The binder covers a largely helical face of a HEAT repeat domain-containing protein from a candidate division KSB1 bacterium, where aromatic and aliphatic side chains lie among polar and charged ones. The binder itself is a 63-residue minibinder with three helices. All structures and binding effects described here are computed, not measured.

Target sequence: MKKNNWRFVFAAIVLLGLFPLHGQATQRSAASVVKEPRKLSTVLRNYNNCLRAEVEGVVESAIFHTIILRLKAPQEDYSKLIAELQRLSFAAGNPRLRYQAFLGATLLANAEQFLDAGQSEHLQTFTDDRRVEFFAEIATLLENQFADL

Starting binder sequence: MFMKLIFKVFQNEADEKEFEELLKVFDKLIEKAKGKNPDILFMLEMMKEFVTEKYEEYKKKKK

This is the structural model for those sequences.
């Protein structure tokens, strides 16, 4: 892959973290690392592993659930998931997974600039058994956004 | 139309003419976004870069 544009774009998104000057401050009492047993970090790690699975159904489901998580918990760090979706959009053998991963990477990186609250809430109503309609809806929202320019 | 071309790109079914058309549409959309909705410029440029990379793959497979 070319080294400049989308690596730069990806890095810019990740590096726009709103708390850079206090990253050390979240560890002010460095002796105390609070481990919450149901932290979203575990869920994020599990989805990342699922995106690398050999079973295509597992990967497809993980793309869907990763997008839903991004919409429900936008404050988390999605940089690793975006990178994995990027990889899938180029490397997956299944053309459906390539397209879905492309949509997923786009949405994870740009949801706040692209979706209003109603659109986000609408997408969150989908369930995993409606994945075909879900990705078609995302494509429709993108088409409509660009038609309005 | 626009998303249909993107779909073909990731299906590996786009030809040179379709890649060129899609990239021209991206350029037009990017210019329009600068004047009307700069918040989506990052998204458009990211999407264009994905398509550009697919086009480079396509060209490598051509003689």
């Amino acid at each position: 892959m070319k080294k400049n544009n989308w690596r730069f774009v990806f890095a810019a998104i990740v590096l726009l973290g709103l708390f850079p000057l206090h990253g050390q401050a979240t560890q002010r009492s460095a002796a105390s690392v609070v481990k919450e047993p149901r932290k979203l970090s575990t869920v994020l790690r599990n989805y990342n592993n699922c995106l690398r699975a050999e079973v295509e159904g597992v990967v497809e489901s993980a793309i869907f659930h990763t997008i839903i998580l991004r919409l429900k918990a936008p404050q988390e760090d999605y940089s690793k998931l975006i990178a994995e979706l990027q990889r899938l959009s180029f490397a997956a053998g299944n053309p459906r997974l390539r397209y879905q991963a492309f949509l997923g990477a786009t949405l994870l990186a740009n949801a706040e600039q692209f979706l209003d609250a109603g659109q986000s809430e609408h997408l969150q109503t989908f369930t995993d058994d409606r994945r075909v309609e879900f990705f078609a809806e995302i494509a429709t929202l993108l088409e409509n956004q660009f038609a309005d320019l | 139309m626009f998303m249909k071309l993107i779909f073909k790109v990731f299906q590996n079914e786009a030809d040179e003419k379709e890649f060129e058309e899609l990239l021209k549409v991206f350029d037009k959309l990017i210019e329009k976004a600068k004047g009307k909705n700069p918040d989506i410029l990052f998204m458009l440029e990211m999407m264009k870069e994905f398509v550009t990379e697919k086009y480079e793959e396509y060209k490598k497979k051509k003689k």

Each mutant carries one or two swaps in the binder and is compared with the template, the best design up to that point.

## Mutant 1: E57I

Problem: Binder Glu57, in helix 3, only grazes target Phe90. What does E57I do?

Solution: The mutant is predicted to bind better and becomes the template. Ile57 also just grazes Phe90, so the contacts do not explain the gain. An uncharged side chain may simply be a better neighbor for the ring.

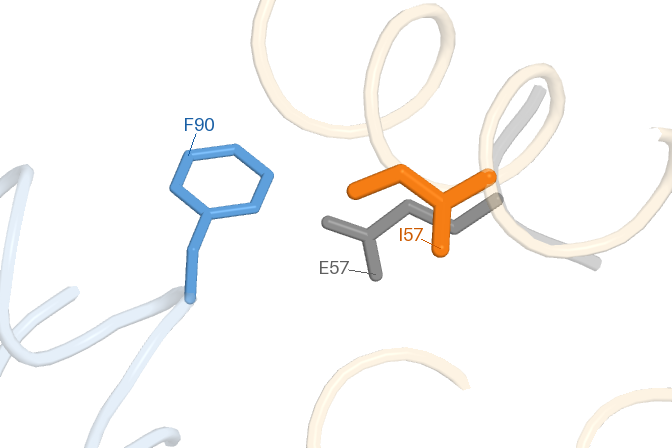
E57I beside target Phe90, with the old side chain in gray, the new one in orange and target residues in blue. The close-ups each come from a single predicted structure, whose polar contacts are dashed; the text follows the consensus of the predictions, so the two can differ.

## Mutant 2: M3Y and F50Y

Problem: Binder Met3, in helix 1, packs against target Ala139, Leu142 and Glu143, with a backbone hydrogen bond to Glu143. Binder Phe50, in helix 3, rests on target Gln86, Phe90, Phe102 and Ala105. How do M3Y and F50Y fare together?

Solution: The pair is predicted to be severely damaging and is dropped. No reliable binding pose emerges. Both swaps add bulk and a hydroxyl, and this mutant alone cannot separate their effects.

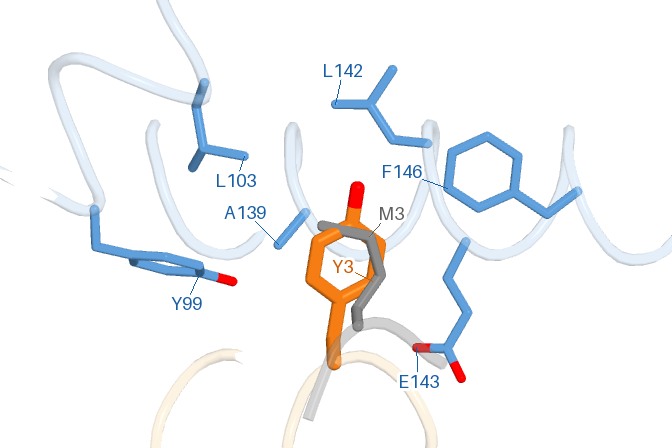
M3Y among target Tyr99, Leu103, Ala139, Leu142, Glu143 and Phe146.

## Mutant 3: F2M

Problem: Binder Phe2, in helix 1, lies against target Phe146 and makes a backbone hydrogen bond to target Glu143. What follows from F2M?

Solution: The modelled interaction gets stronger, and F2M joins the template. Met2 keeps both contacts. Binder Met1 gains a backbone hydrogen bond to Glu143, and binder Met3 now reaches Phe146, which binder Met43 leaves. A flexible side chain may let the start of the helix settle more closely.

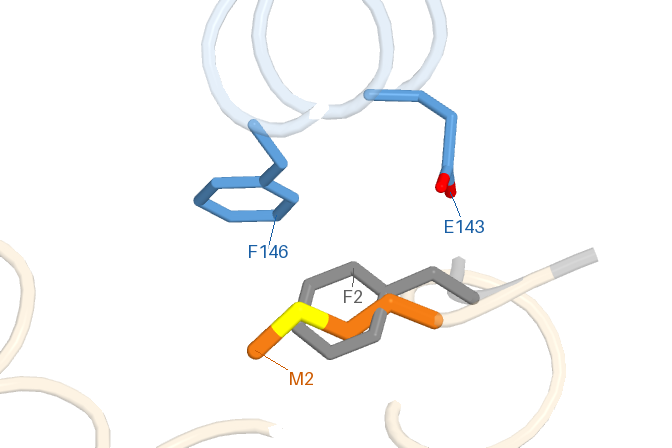
F2M next to target Glu143 and Phe146.

## Mutant 4: I40L

Problem: Binder Ile40, in helix 3, nestles against target Phe114, Gln145 and Leu149. What happens with its isomer, in I40L?

Solution: The calculation strongly disfavors the swap, so Ile40 stays. The mutant cannot be placed on the target with confidence. Leucine is similarly hydrophobic but branches one carbon farther out, which suggests that shape matters here.

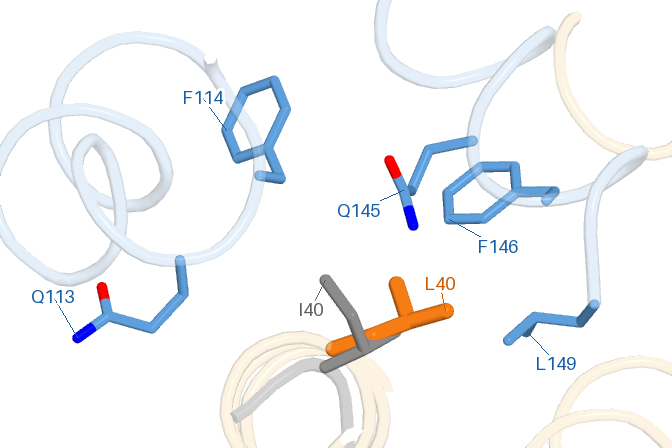
I40L laid onto the template's pose, near target Phe114, Gln145 and Leu149.

## Mutant 5: M3A

Problem: Binder Met3 now touches target Ala139, Leu142, Glu143 and Phe146. What is the effect of shortening it with M3A?

Solution: The mutant is predicted to bind far worse and is set aside. Its pose is uncertain. Alanine can still make backbone hydrogen bonds, so the likely loss is the long nonpolar side chain that fills the space among these residues.

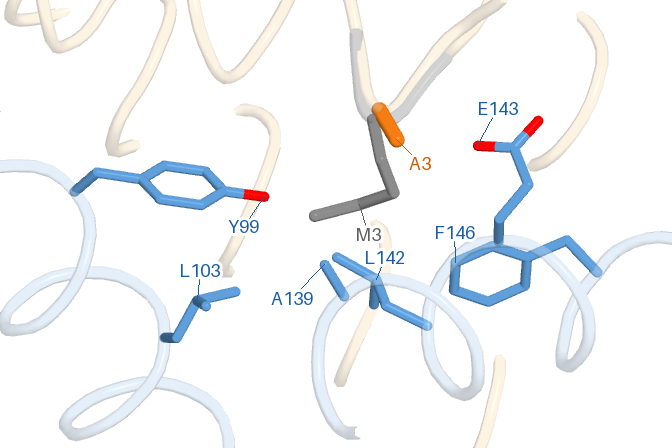
M3A facing target Ala139, Leu142, Glu143 and Phe146.

## Mutant 6: F50L

Problem: The ring of binder Phe50 spans target Gln86, Phe90, Phe102 and Ala105. How does F50L compare?

Solution: The swap is predicted to be neutral, and the template is unchanged. Leu50 gives up Gln86 and Ala105 but still meets Phe90 and Phe102. Hydrophobic contact with these rings may be enough.

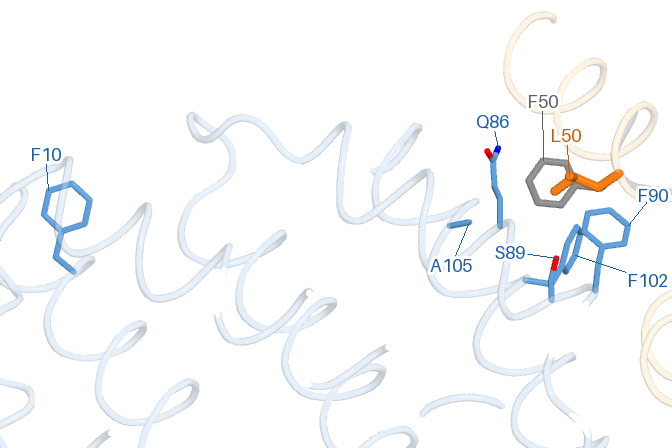
F50L among target Gln86, Phe90, Phe102 and Ala105.

## Mutant 7: N12M and I40T

Problem: Binder Asn12, in a loop, brushes target Arg98, while binder Ile40 contacts target Phe114, Gln145 and Leu149. What do N12M and I40T do together?

Solution: The modelled interaction gets much weaker, and neither swap is kept. Met12 finds no stable partner, and binder Gln11 loses its backbone hydrogen bond to Arg98. Thr40 hydrogen-bonds to Gln145 and touches target Phe146 and Leu149, but leaves Phe114. A smaller, polar residue at 40 could be costly, though N12M may share the blame.

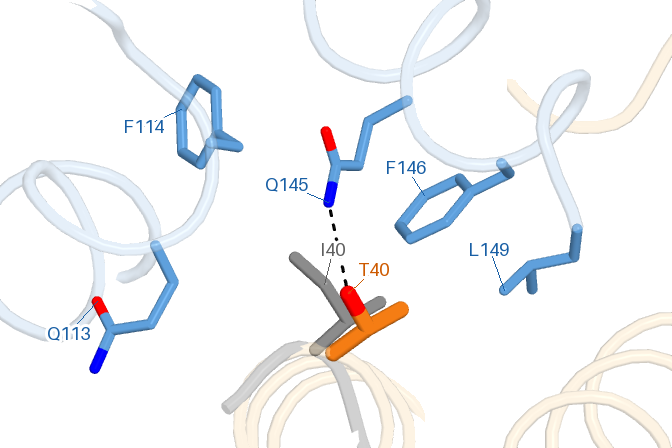
I40T near target Phe114, Gln145, Phe146 and Leu149.

## Mutant 8: E53I

Problem: Binder Glu53, in helix 3, leans on target Phe90. What comes of making it hydrophobic with E53I?

Solution: Predicted binding is about the same, so Glu53 remains. Ile53 also leans on Phe90, while binder Ile57 loses its contact with that ring. The swap may just trade one contact for another.

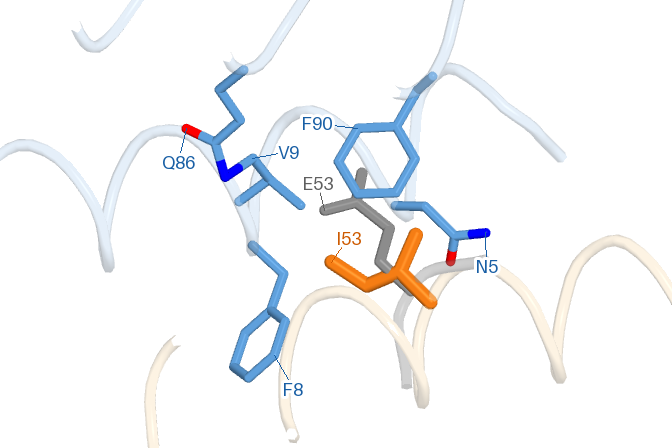
E53I near target Gln86 and Phe90.

## Mutant 9: F42Y

Problem: Binder Phe42, in helix 3, touches Trp6 near the target's N-terminus. How does the added hydroxyl of F42Y affect the design?

Solution: The swap is predicted to be tolerated but is not adopted. Tyr42 touches target Asn110 instead. Changing partners at no apparent cost suggests that the Trp6 contact contributes little.

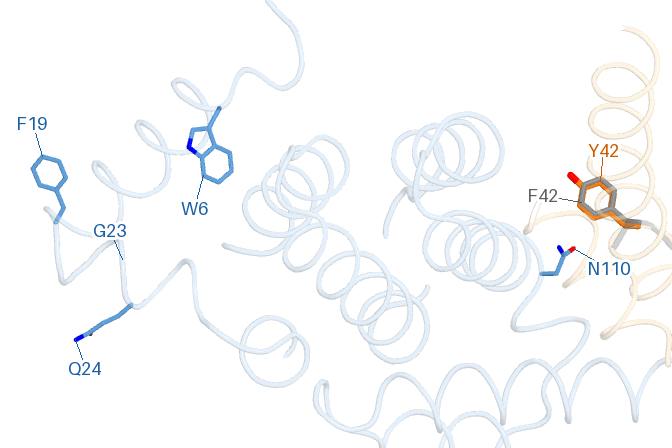
F42Y with target Trp6, Phe19 and Asn110.

## Mutant 10: F10Q and D39T

Problem: Binder Phe10, in helix 1, sits against target Ser89, Arg98, Tyr99 and Phe102, with a backbone hydrogen bond to Arg98. Binder Asp39, in helix 3, touches target Gln113. What results from F10Q with D39T?

Solution: The pair is predicted to be highly deleterious and is discarded. The calculation finds no dependable pose. Removing a well-surrounded aromatic ring is the more plausible cause, but neither swap is tested alone.

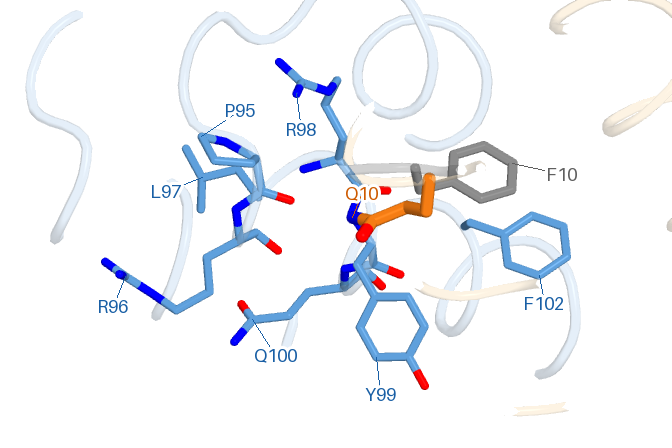
F10Q laid onto the template's pose, near target Arg98, Tyr99 and Phe102.

## Mutant 11: F50Y

Problem: Binder Phe50 still lies on target Gln86, Phe90, Phe102 and Ala105. What does F50Y do by itself?

Solution: The calculation neither favors nor disfavors it, and Phe50 stays. Tyr50 keeps the same partners, so there seems to be room for a hydroxyl. This points to M3Y as the main liability in mutant 2, although the template has since gained F2M.

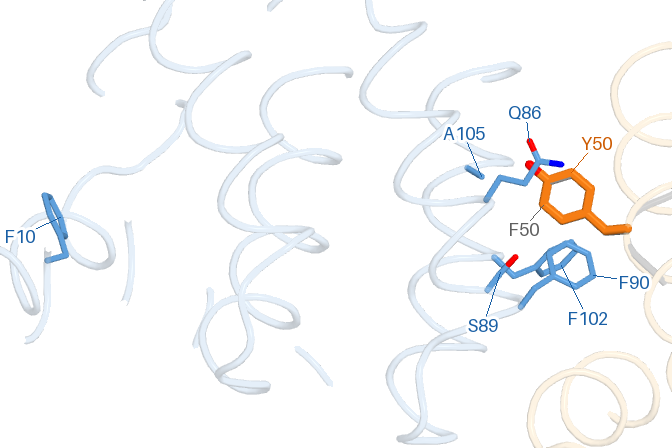
F50Y beside target Gln86, Phe90, Phe102 and Ala105.

## Mutant 12: M1G and M46Q

Problem: Binder Met1, at the tip of the chain, makes a backbone hydrogen bond to target Glu143. Binder Met46, in helix 3, covers target Ala105 and Ala109. How does the design respond to M1G and M46Q?

Solution: It is predicted to bind much worse, and the template stands. Gly1 hardly reaches Glu143. Gln46 leaves the alanines to hydrogen-bond with target Asn110, and binder Phe50 loses Ala105. An amide probably covers this nonpolar patch poorly, but either swap could contribute.

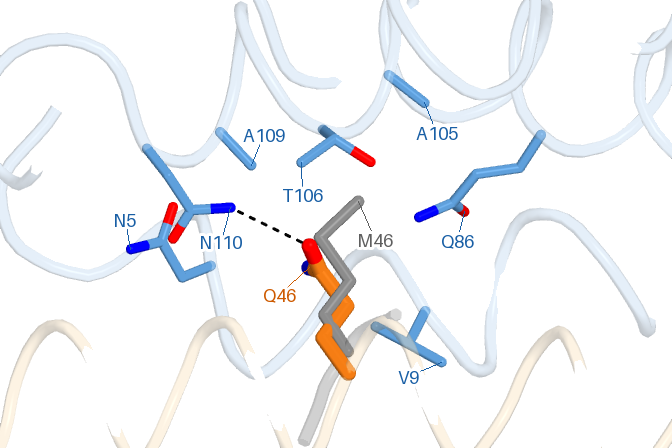
M46Q near target Ala105, Thr106, Ala109 and Asn110.

## Mutant 13: F7Q and D39G

Problem: Binder Phe7, in helix 1, packs against target Tyr99, and binder Asp39 against target Gln113. What is the outcome of F7Q with D39G?

Solution: The pair is predicted to be beneficial, and both swaps enter the template. Gln7 still meets Tyr99, while Gly39 only skims target Asn110 and Gln113. Binder Ile40 gains Gln113, and binder Asn12 takes over from binder Phe10 in packing against target Arg98. Removing the aspartate may let helix 3 sit closer, but neither swap can be credited separately.

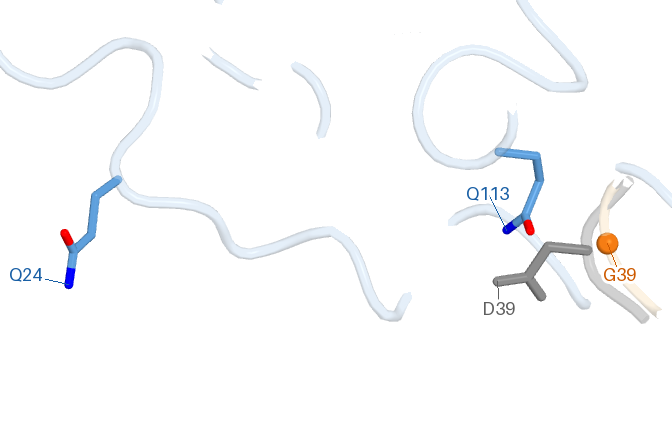
D39G near target Gln24 and Gln113.

## Mutant 14: E53K

Problem: Binder Glu53 still rests on target Phe90. What does reversing its charge with E53K do?

Solution: The reversal is predicted to be neutral and is not carried forward. Lys53 keeps the contact. Since glutamate, isoleucine and lysine fare alike, charge appears unimportant here.

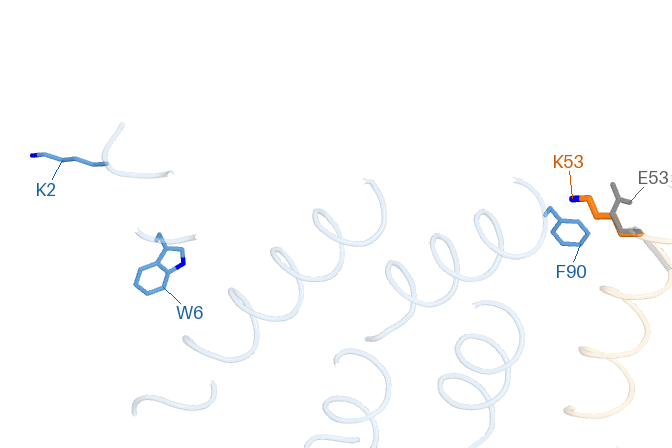
E53K with target Lys2, Trp6 and Phe90.

## Mutant 15: L29N

Problem: Binder Leu29, in helix 2, contacts target Phe146 and Leu149. How does the polar swap L29N fare?

Solution: The modelled interaction is essentially unchanged, and Leu29 is retained. Asn29 touches only Leu149, which binder Ile40 no longer reaches. These lost contacts seem to be peripheral.

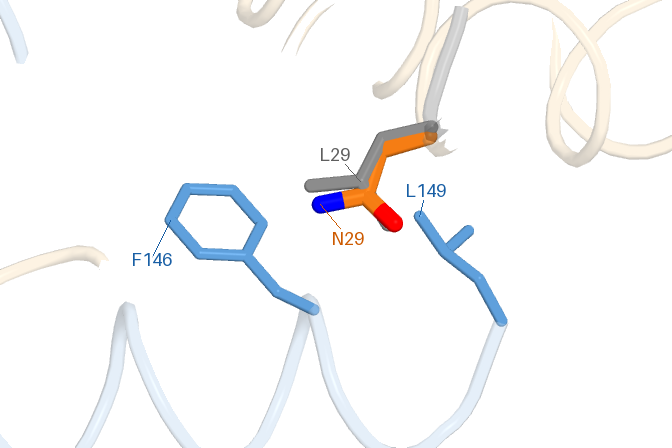
L29N beside target Phe146 and Leu149.

## Mutant 16: A33L and I57F

Problem: Binder Ala33, in helix 2, is just within reach of target Leu149, and binder Ile57 now lies against target Phe90. What happens when A33L and I57F enlarge both?

Solution: The pair is disfavored by the calculation and is left behind. Leu33 packs against Leu149, but Phe57 holds no lasting contact. Binder Leu29 loses target Phe146, and binder Lys54 loses its hydrogen bond to the backbone of target Ser89. Extra bulk at either site may displace its neighbors.

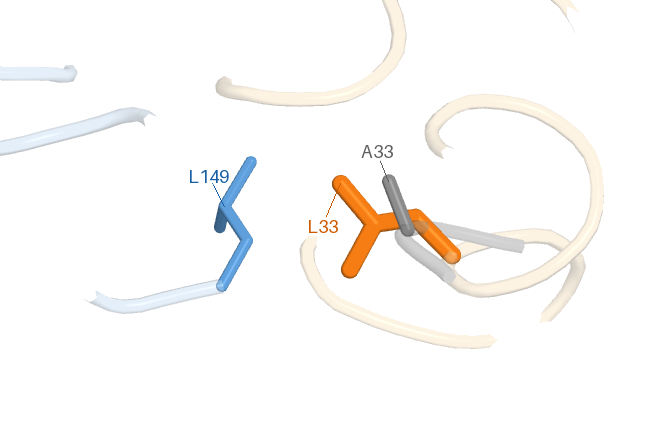
A33L next to target Leu149.

## Mutant 17: K54E

Problem: Binder Lys54, in helix 3, touches target Phe90 and hydrogen-bonds to the backbone of target Ser89. It also lies near the like charge of target Arg98. What does K54E do?

Solution: The swap is predicted to be deleterious, so Lys54 stays. Glu54 keeps Phe90 but cannot donate the hydrogen bond, and it forms no salt bridge with Arg98. Binder Gln11 and Asn12 also lose their contacts with Arg98. These losses apparently outweigh any relief from repulsion.

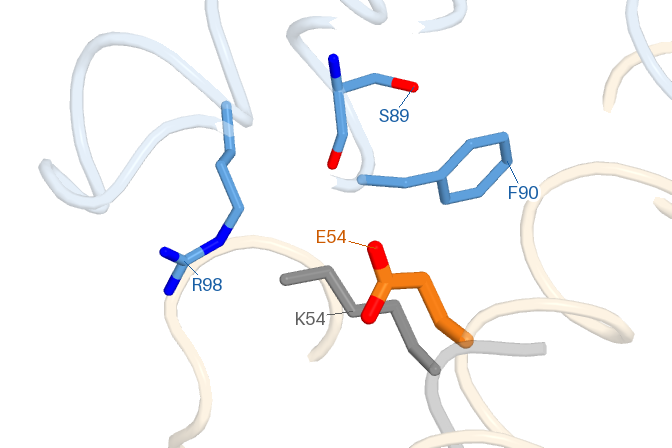
K54E among target Ser89, Phe90 and Arg98.

## Mutant 18: M1G

Problem: In the current template, binder Met1 packs against target Glu143. What is the effect of M1G alone?

Solution: It is predicted to be tolerated, with no gain, and the template keeps Met1. Gly1 makes only glancing contact with Glu143, so the side chain seems dispensable. That makes M46Q the likely source of the loss in mutant 12, allowing for the different template.

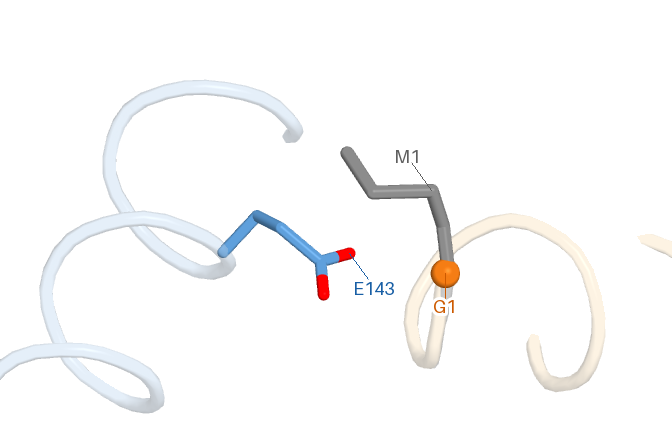
M1G beside target Glu143.

## Mutant 19: M3N

Problem: Binder Met3 remains lodged among target Ala139, Leu142, Glu143 and Phe146. How does M3N change the design?

Solution: The modelled interaction gets far weaker, and Met3 is kept. Asn3 hydrogen-bonds to target Tyr99 and still touches Ala139 and Glu143, but loses Leu142, Phe146 and the backbone hydrogen bond to Glu143. Together with the alanine and tyrosine mutants, this suggests a site suited to a long, flexible, nonpolar side chain.

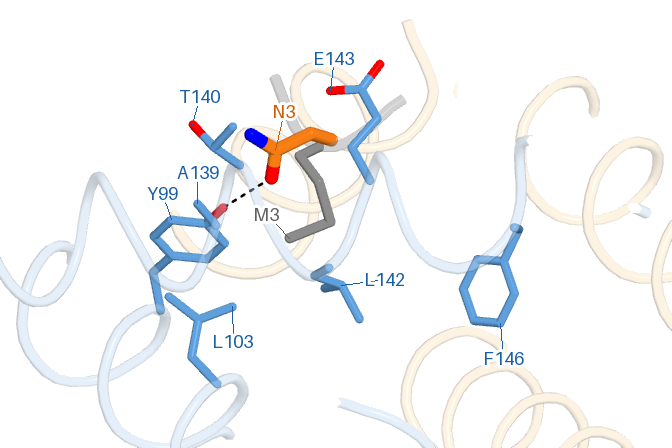
M3N with target Tyr99, Ala139, Leu142, Glu143 and Phe146.

## The resulting design

The best design overall is mutant 13, which carries F2M, F7Q, D39G and E57I. It is predicted to bind far better than the starting binder, and its interface is modelled with confidence.

Final binder sequence: MMMKLIQKVFQNEADEKEFEELLKVFDKLIEKAKGKNPGILFMLEMMKEFVTEKYEIYKKKKK

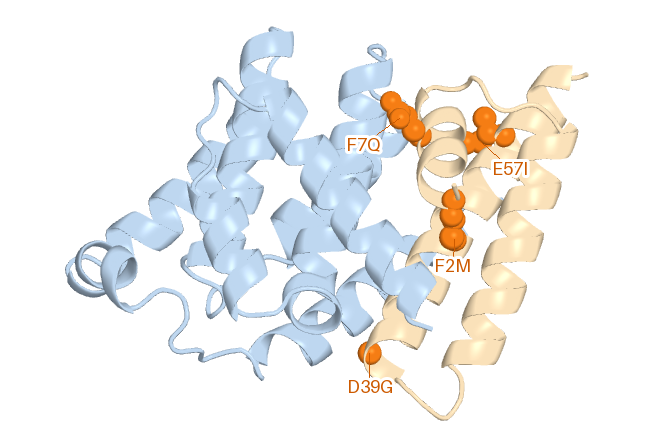
The whole final complex, with the target in pale blue, the binder in pale orange and the side chains that differ from the start as orange spheres.

## What this target wants from a binder

The predictions favor closely fitted nonpolar side chains on helices 1 and 3. The clearest cases are binder Met3, against target Ala139, Leu142, Glu143 and Phe146, and binder Ile40, against target Phe114, Gln145 and Leu149. Even leucine is disfavored in place of Ile40. Paired swaps also suggest keeping binder Met46 over target Ala105 and Ala109 and, less directly, binder Phe10 against target Tyr99 and Phe102.

Around target Phe90, the calculation prefers isoleucine to glutamate at binder position 57, and lysine to glutamate at 54, where lysine can bond to the backbone of target Ser89. Binder position 50 accepts phenylalanine, tyrosine or leucine. Elsewhere in the binder, methionine is favored over phenylalanine at 2, and Gln7 and Gly39 are favored as a pair. Positions 1, 29, 42 and 53 tolerate the swaps tried.

The predictions argue against shrinking or reshaping the fitted side chains, and against trading their nonpolar packing for a hydrogen bond. The mutants with Asn3, Thr40 and Gln46 each gain such a bond, and each is predicted to bind far worse.